# Editing a nanobody against Vibrio DNA polymerase V

Our target was DNA polymerase V from Vibrio, represented by this sequence: MKLIPLKPHAGIVGFESYADEHKMLDLSLDDFVERPSSSFLAIINGNSMEGVGLFDGDPVLVDRSLDAKTGDIVVAVLNGELTVKIIDIENRLLISASPQYRPVVIDELDEFTVEGVCSFSLRMFRPSHLLAR

Here is the starting nanobody, numbered sequentially rather than by an antibody scheme: QLQLVESGGGLVQAGGSLRLSCTASGSAIEMGWFRQGPGKEREFVASIVLSIGLTYYADSVKGRFTISRDNAKNTLYLQMNSLKSEDTAVYYCAAWTAAGDTSEFDHWGKGTRVTVSS

The two are predicted to dock like this:
Amino acid sequence: MKLIPLKPHAGIVGFESYADEHKMLDLSLDDFVERPSSSFLAIINGNSMEGVGLFDGDPVLVDRSLDAKTGDIVVAVLNGELTVKIIDIENRLLISASPQYRPVVIDELDEFTVEGVCSFSLRMFRPSHLLAR
Amino acid sequence: QLQLVESGGGLVQAGGSLRLSCTASGSAIEMGWFRQGPGKEREFVASIVLSIGLTYYADSVKGRFTISRDNAKNTLYLQMNSLKSEDTAVYYCAAWTAAGDTSEFDHWGKGTRVTVSS
């Protein structure tokens, strides 16, 4: 699969010819997965992360080898419940990207584990049998 | 006690602009703006999570209002553009400090009145 750079229209400069193959990158989608052995796909459920562009049914790539930092989107387990949130490590918060959901404080007595850091997501504008149950 | 002092309210013509300010006497996790119009319940307008800068907007104001902050002045702003008569309300600054056992905003200013004339 080749990456074809699409340039927006800018004044008198429109699209350049896509026949200019020397500017194209020869990439596969798998090339965006830095560490396949520590990575997995998770499927987003619900609407709490729409403010960061994660919608119900979207696959997200999760890398278990990354150390979470404040502002990262993480897959975590809080008291046995799997969740996808923005982490604030200093304030011990799990933050939703929706005004409908308030930040959750991670208490000292909670069972809390970060399963991995989300690196990117895919949005399918047409149905895909690869994401079927 | 965290104290919140709003300013910048007033009378403005429809289509006009106003900027509200809220000065805070201490720290908070999240700060925001609510409003209460005539005969209406208080409703959410906008908020910001201070540690990461994530902003939230009610659908009715998205694209017209902008929440921001000045860390040096410990001040929260609401820039209100393209004002409509439906925006007429008392605007309240609010903060969440997580001091209680609730996830609700726990500190409130006295409010500043905004009137949008037709």

All the structures and outcomes that follow were computed by a prediction model, not measured, and real binding may differ.

## Trial 1: Ile52 to Trp

We begin in the binder's CDR2 loop, where changing Ile52 to Trp was predicted to weaken binding greatly. The isoleucine had rested against the target's Ile86 and Ile95, both hydrophobic strand residues. With tryptophan, the binder could not be placed reliably, perhaps because the broad ring did not fit where a compact, branched side chain had. The parent, our best design so far, stayed as it was.

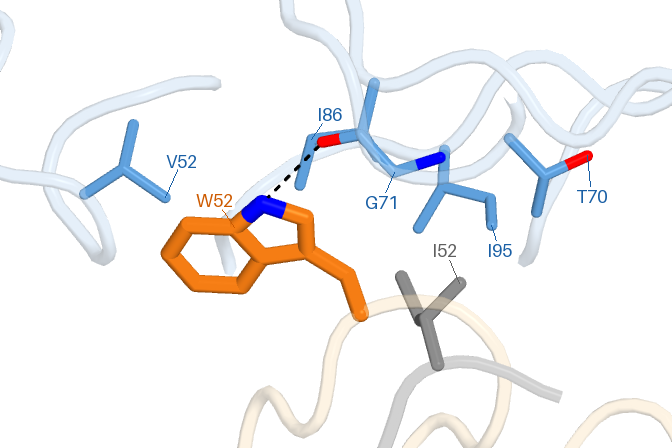
Ile52 to Trp, with the old side chain in gray, the new one in orange, and target Val52, Thr70, Gly71, Ile86 and Ile95 in blue. These views use one predicted model apiece and draw its polar contacts as dashes; the text counts only contacts that most of the models share.

## Trial 2: Tyr56 to Arg

A little further along the binder, Tyr56 to Arg came out about level in the prediction and was not kept. Tyrosine had hydrogen-bonded to the backbone of target Ser96 and lain along that loop's Ala97, Ser98 and Pro99. Arginine still touched Pro99 and bonded instead to the backbone of target Ser98 and Tyr101, but brought its positive charge near target Arg102. The new bonds may have offset the lost contacts and the repulsion.

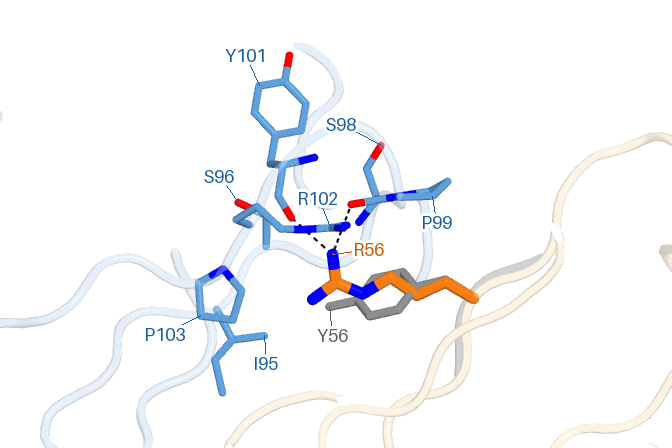
Tyr56 to Arg, beside target Ser96, Ser98, Pro99, Tyr101 and Arg102.

## Trial 3: Trp96 to Ser

In the binder's CDR3 loop, Trp96 to Ser gave a predicted loss. The tryptophan had covered the target's Pro103 and Val105, and without it the model found no dependable arrangement for the complex. A small, polar serine probably could not replace that nonpolar surface.

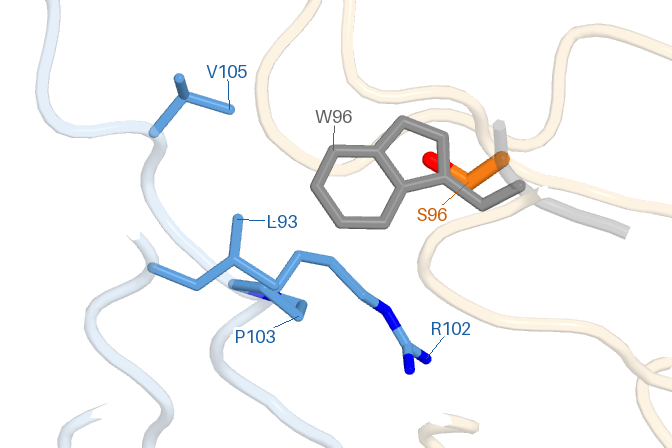
Trp96 to Ser, with target Leu93, Arg102, Pro103 and Val105.

## Trial 4: Ser51 to Ala

Back in CDR2, the binder with Ser51 changed to Ala was predicted to bind more weakly. Serine had made a hydrogen bond to Asp88, on a target strand, whereas alanine only grazed it. Binder Trp96 gained contact with target Leu93, but apparently that did not make up for removing the hydroxyl.

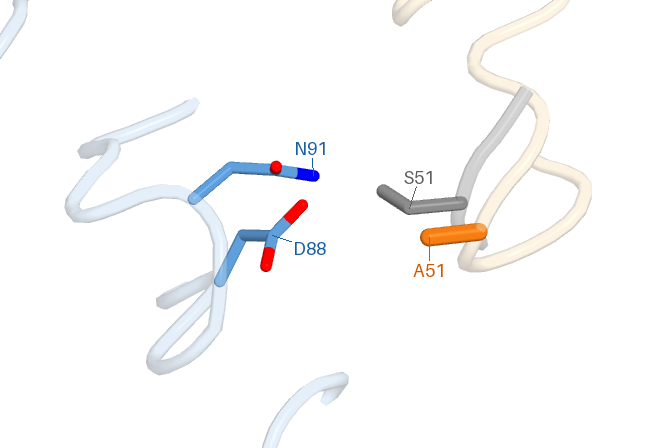
Ser51 to Ala, near target Asp88 and Asn91.

## Trial 5: Asp101 to Gly

In CDR3, Asp101 to Gly came out far ahead in the prediction, and this design became the parent. Neither residue had a steady contact with the target. Elsewhere, binder Trp96 picked up target Leu93, while binder Phe44 lost target Pro99.

Those contacts hardly explain so large a change. Glycine may have let the loop take a more suitable shape, or removing the charge may have helped.

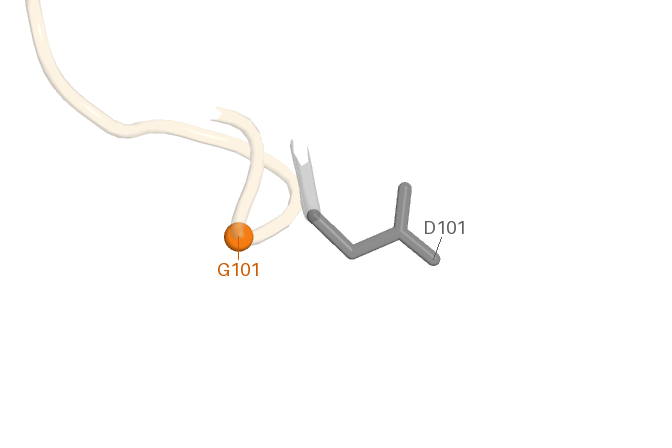
Asp101 to Gly, with no target residue close enough to be drawn.

## Trial 6: Trp96 to Tyr

Changing the binder's Trp96 to Tyr was predicted to strengthen binding, and the edit was carried forward. Tryptophan had spanned target Leu93, Pro103 and Val105. Tyrosine lay against target Arg102 and Pro103, and hydrogen-bonded to the backbone of that proline.

Notice the neighbours, too. Binder Ile29 now reached target Leu93 and Pro103, and binder Phe44 regained target Pro99, although a backbone hydrogen bond between binder Ser103 and target Arg102 disappeared. The smaller ring may have let the surrounding surfaces settle together.

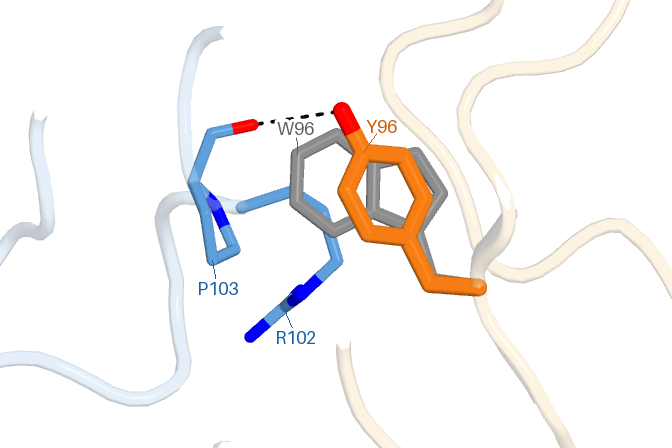
Trp96 to Tyr beside target Arg102 and Pro103, with the old binder laid onto the new pose.

## Trial 7: Ser103 to Thr

Also in CDR3, Ser103 to Thr left predicted binding essentially unchanged, so the parent stood. Both side chains merely brushed target Arg102. At the rim of the interface, an extra methyl group seemed to have little to do.

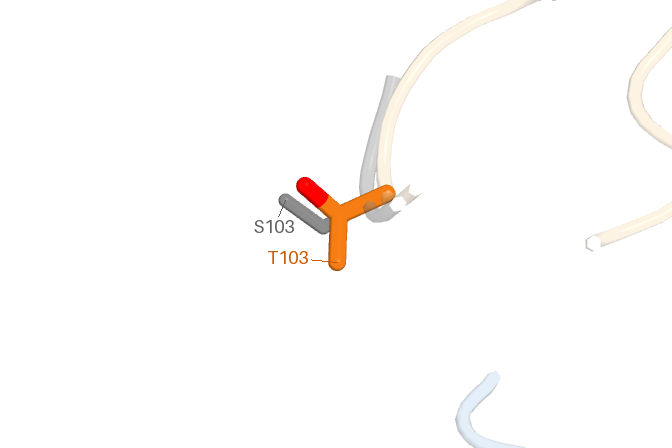
Ser103 to Thr, with no target residue near enough to show.

## Trial 8: Glu30 to Phe

Over in CDR1, Glu30 to Phe brought a large predicted loss. Glutamate had lain against target Arg102 and formed a salt bridge with it. The phenylalanine variant had no trustworthy pose, so we cannot say where the ring went. A neutral side chain cannot form that bridge, which is one likely reason.

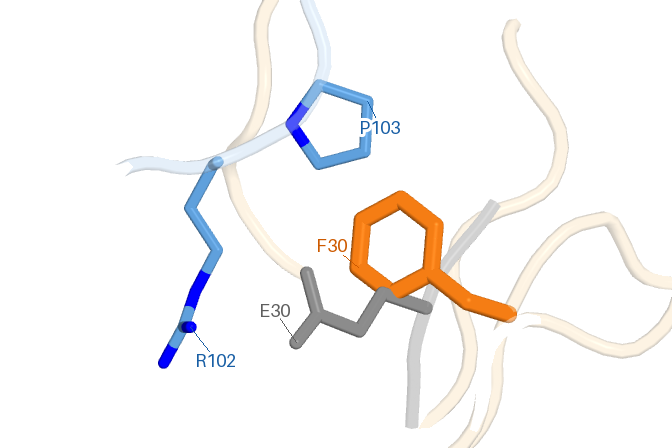
Glu30 to Phe, next to target Arg102 and Pro103.

## Trial 9: Glu30 to Pro

At the same binder position, Glu30 to Pro came out far behind the parent in the prediction. Again the placement of the binder was uncertain. Proline offers no charge to pair with target Arg102, and its ring restricts the backbone, which may also have disturbed CDR1.

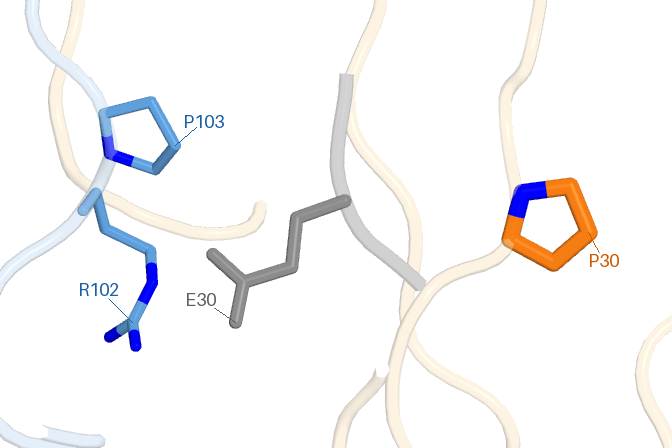
Glu30 to Pro near target Arg102 and Pro103, with the variant laid onto the parent's pose.

## Trial 10: Phe105 to Asp

With Phe105 changed to Asp in CDR3, the binder was predicted to bind much more weakly. The phenyl ring had pressed against target Arg102, while aspartate made no lasting contact with the target. The binder's neighbouring Asp106 did gain a salt bridge to Arg102. Arginine's flat, charged end sits well against aromatic rings, and here a new charge pair seemed a poor substitute for one.

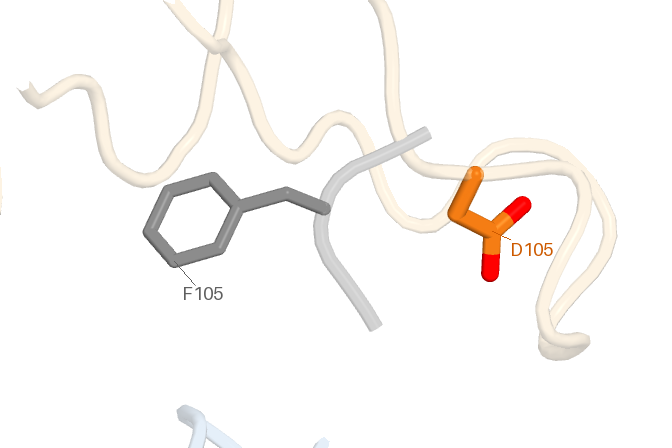
Phe105 to Asp, with the old binder laid onto the new pose and no target residue close enough to draw.

## Trial 11: Glu30 to Asp

Shortening the binder's Glu30 to Asp was predicted to weaken binding. Aspartate kept the salt bridge with target Arg102, but leaned on target Pro103 instead of lying along the arginine. The loss was milder than with phenylalanine or proline, suggesting that charge did much of the work here and glutamate's extra reach improved the fit.

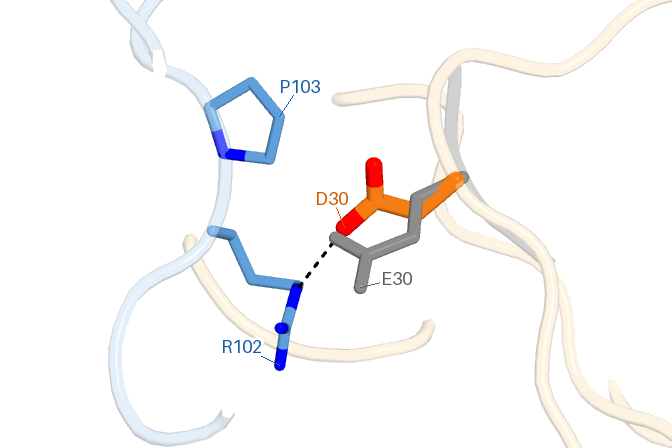
Glu30 to Asp, with target Arg102 and Pro103.

## Trial 12: Glu104 to Asp

The same shortening in CDR3, Glu104 to Asp, made no appreciable difference to the prediction, and the parent was retained. Either acid made only glancing contact with target Arg102. Unlike at binder position 30, there seemed to be no close fit for a shorter side chain to spoil.

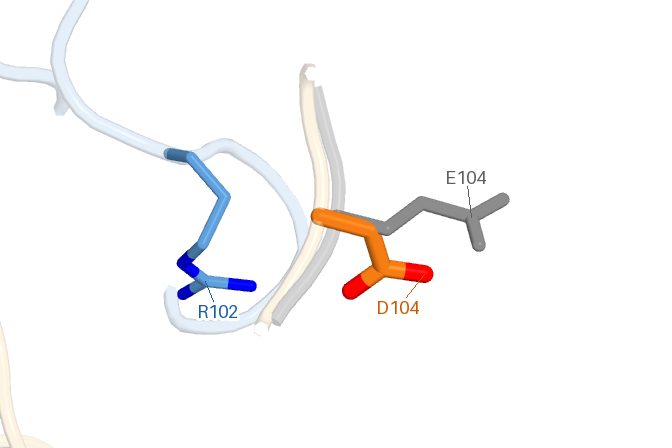
Glu104 to Asp, near target Arg102.

## Trial 13: Phe105 to Thr

Changing the binder's Phe105 to Thr was predicted to weaken binding sharply. The ring's contact with target Arg102 vanished, and threonine found no stable partner on the target. Binder Val49 also lost target Pro103, and binder Ile52 lost target Asp88, though binder Tyr56 gained a hydrogen bond to the backbone of target Ser98. Since neutral threonine and charged aspartate both fared badly, the missing ring was the likeliest common cause.

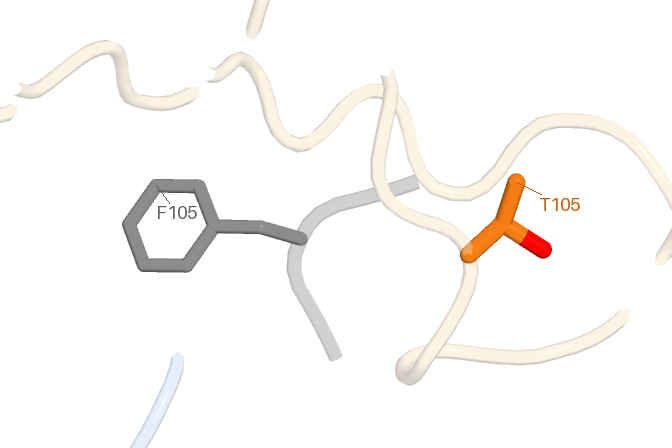
Phe105 to Thr, with the old binder laid onto the new pose and no target residue within drawing range.

## Trial 14: Leu54 to Tyr

In CDR2, Leu54 to Tyr gave a design that was predicted to bind more tightly, and it became the parent. Leucine had only skimmed target Ile86, Ile95 and Ser96. Tyrosine settled against target Val52, Ile86 and Ala97, although binder Val49 lost contact with target Pro103. The longer, flatter side chain probably covered a nonpolar patch that leucine could scarcely reach.

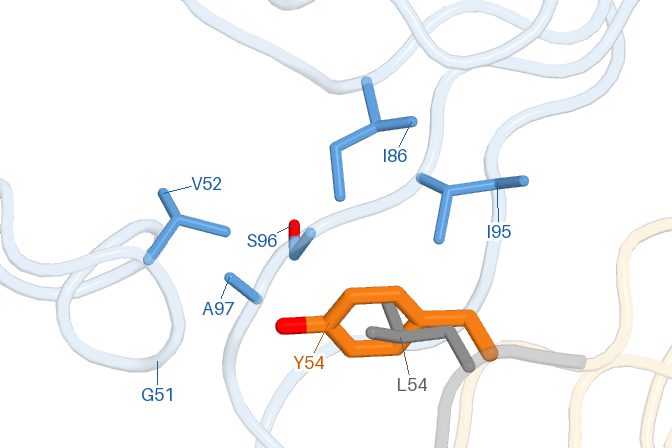
Leu54 to Tyr, among target Gly51, Val52, Ile86, Ile95, Ser96 and Ala97.

## Trial 15: Tyr96 to Phe

In CDR3, Tyr96 to Phe came out roughly even with the parent in the prediction, so tyrosine stayed. The ring still lay against target Arg102 and Pro103, but the hydrogen bond to the proline's backbone was gone. Binder Glu30 gained contact with that proline. This suggests that the ring mattered more than the hydroxyl, though the new contact may have compensated.

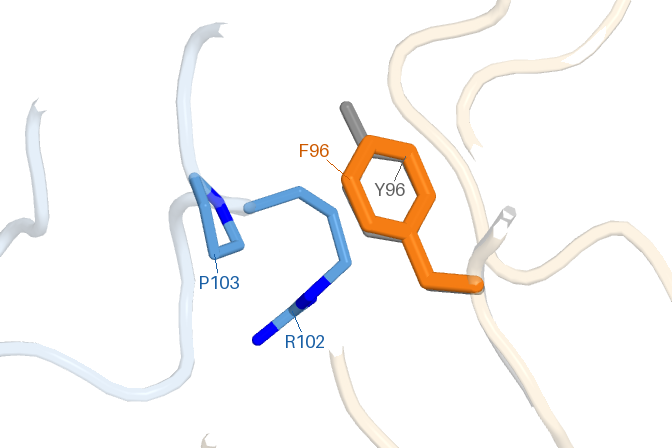
Tyr96 to Phe, beside target Arg102 and Pro103.

## Trial 16: Tyr96 to Trp

Returning the binder's Tyr96 to Trp produced a large predicted loss, and the parent stood. Tryptophan again reached target Leu93, Pro103 and Val105, but lacked tyrosine's hydrogen bond and its contact with target Arg102. Binder Ile29 lost target Leu93 and Pro103, and binder Glu30 no longer lay along Arg102, although binder Ser103 recovered its backbone hydrogen bond with that arginine. As in trial 6, the bulkier ring may have kept its neighbours from fitting closely.

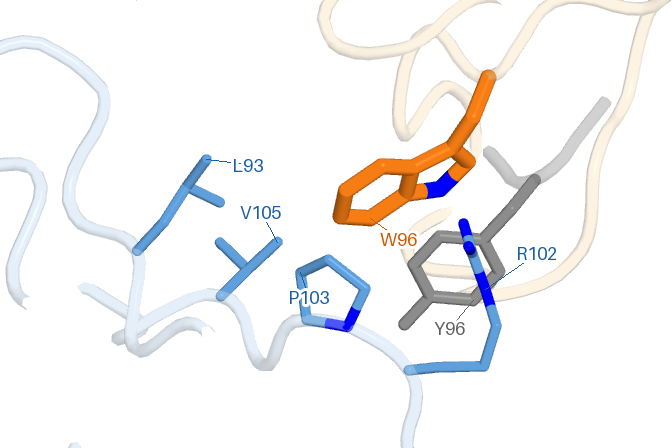
Tyr96 to Trp, with target Leu93, Arg102, Pro103 and Val105.

## What this target wants from a binder

The best design overall carried Leu54 to Tyr, Trp96 to Tyr and Asp101 to Gly. It came out far ahead of the start in the prediction, with a confidently modelled interface.

Here is its sequence: QLQLVESGGGLVQAGGSLRLSCTASGSAIEMGWFRQGPGKEREFVASIVLSIGYTYYADSVKGRFTISRDNAKNTLYLQMNSLKSEDTAVYYCAAYTAAGGTSEFDHWGKGTRVTVSS

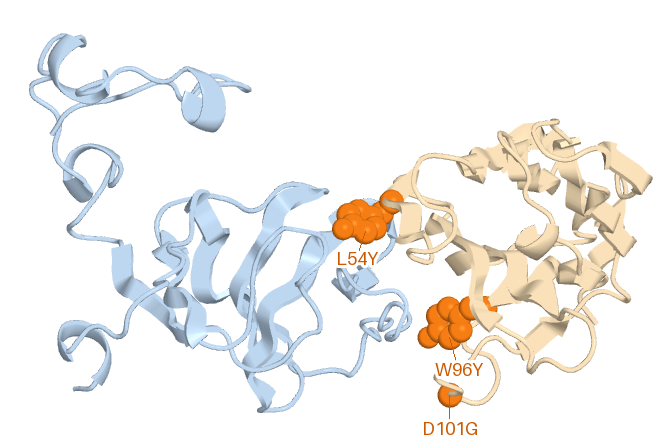
The whole final complex, with the target in pale blue, the binder in pale orange, and side chains that differ from the start as orange spheres.

So what did the predictions favor? Around the target's Arg102 and Pro103, they favored charge and rings together: glutamate at binder position 30 for the salt bridge, phenylalanine at 105, and tyrosine or phenylalanine at 96. Binder Ile29 added contact with target Leu93 and Pro103. Away from direct contact, glycine was strongly preferred to aspartate at binder position 101.

Across the target's strands and nearby loops, they favored close nonpolar contact with well-placed hydrogen bonds. Binder Val49 and Ile52 covered target Ile95, binder Tyr54 covered target Val52, Ile86 and Ala97, and binder Ser51 offered a hydroxyl to target Asp88. Binder Tyr56 followed the target loop from Ser96 to Pro99, where binder Phe44 also rested, and arginine served about as well at position 56.

The predictions argued against tryptophan at binder positions 52 and 96, serine at 96, removing the hydroxyl at 51 or the ring at 105, and shortening or removing the acid at 30. At the rim, they tolerated conservative swaps at binder positions 103 and 104 without rewarding them.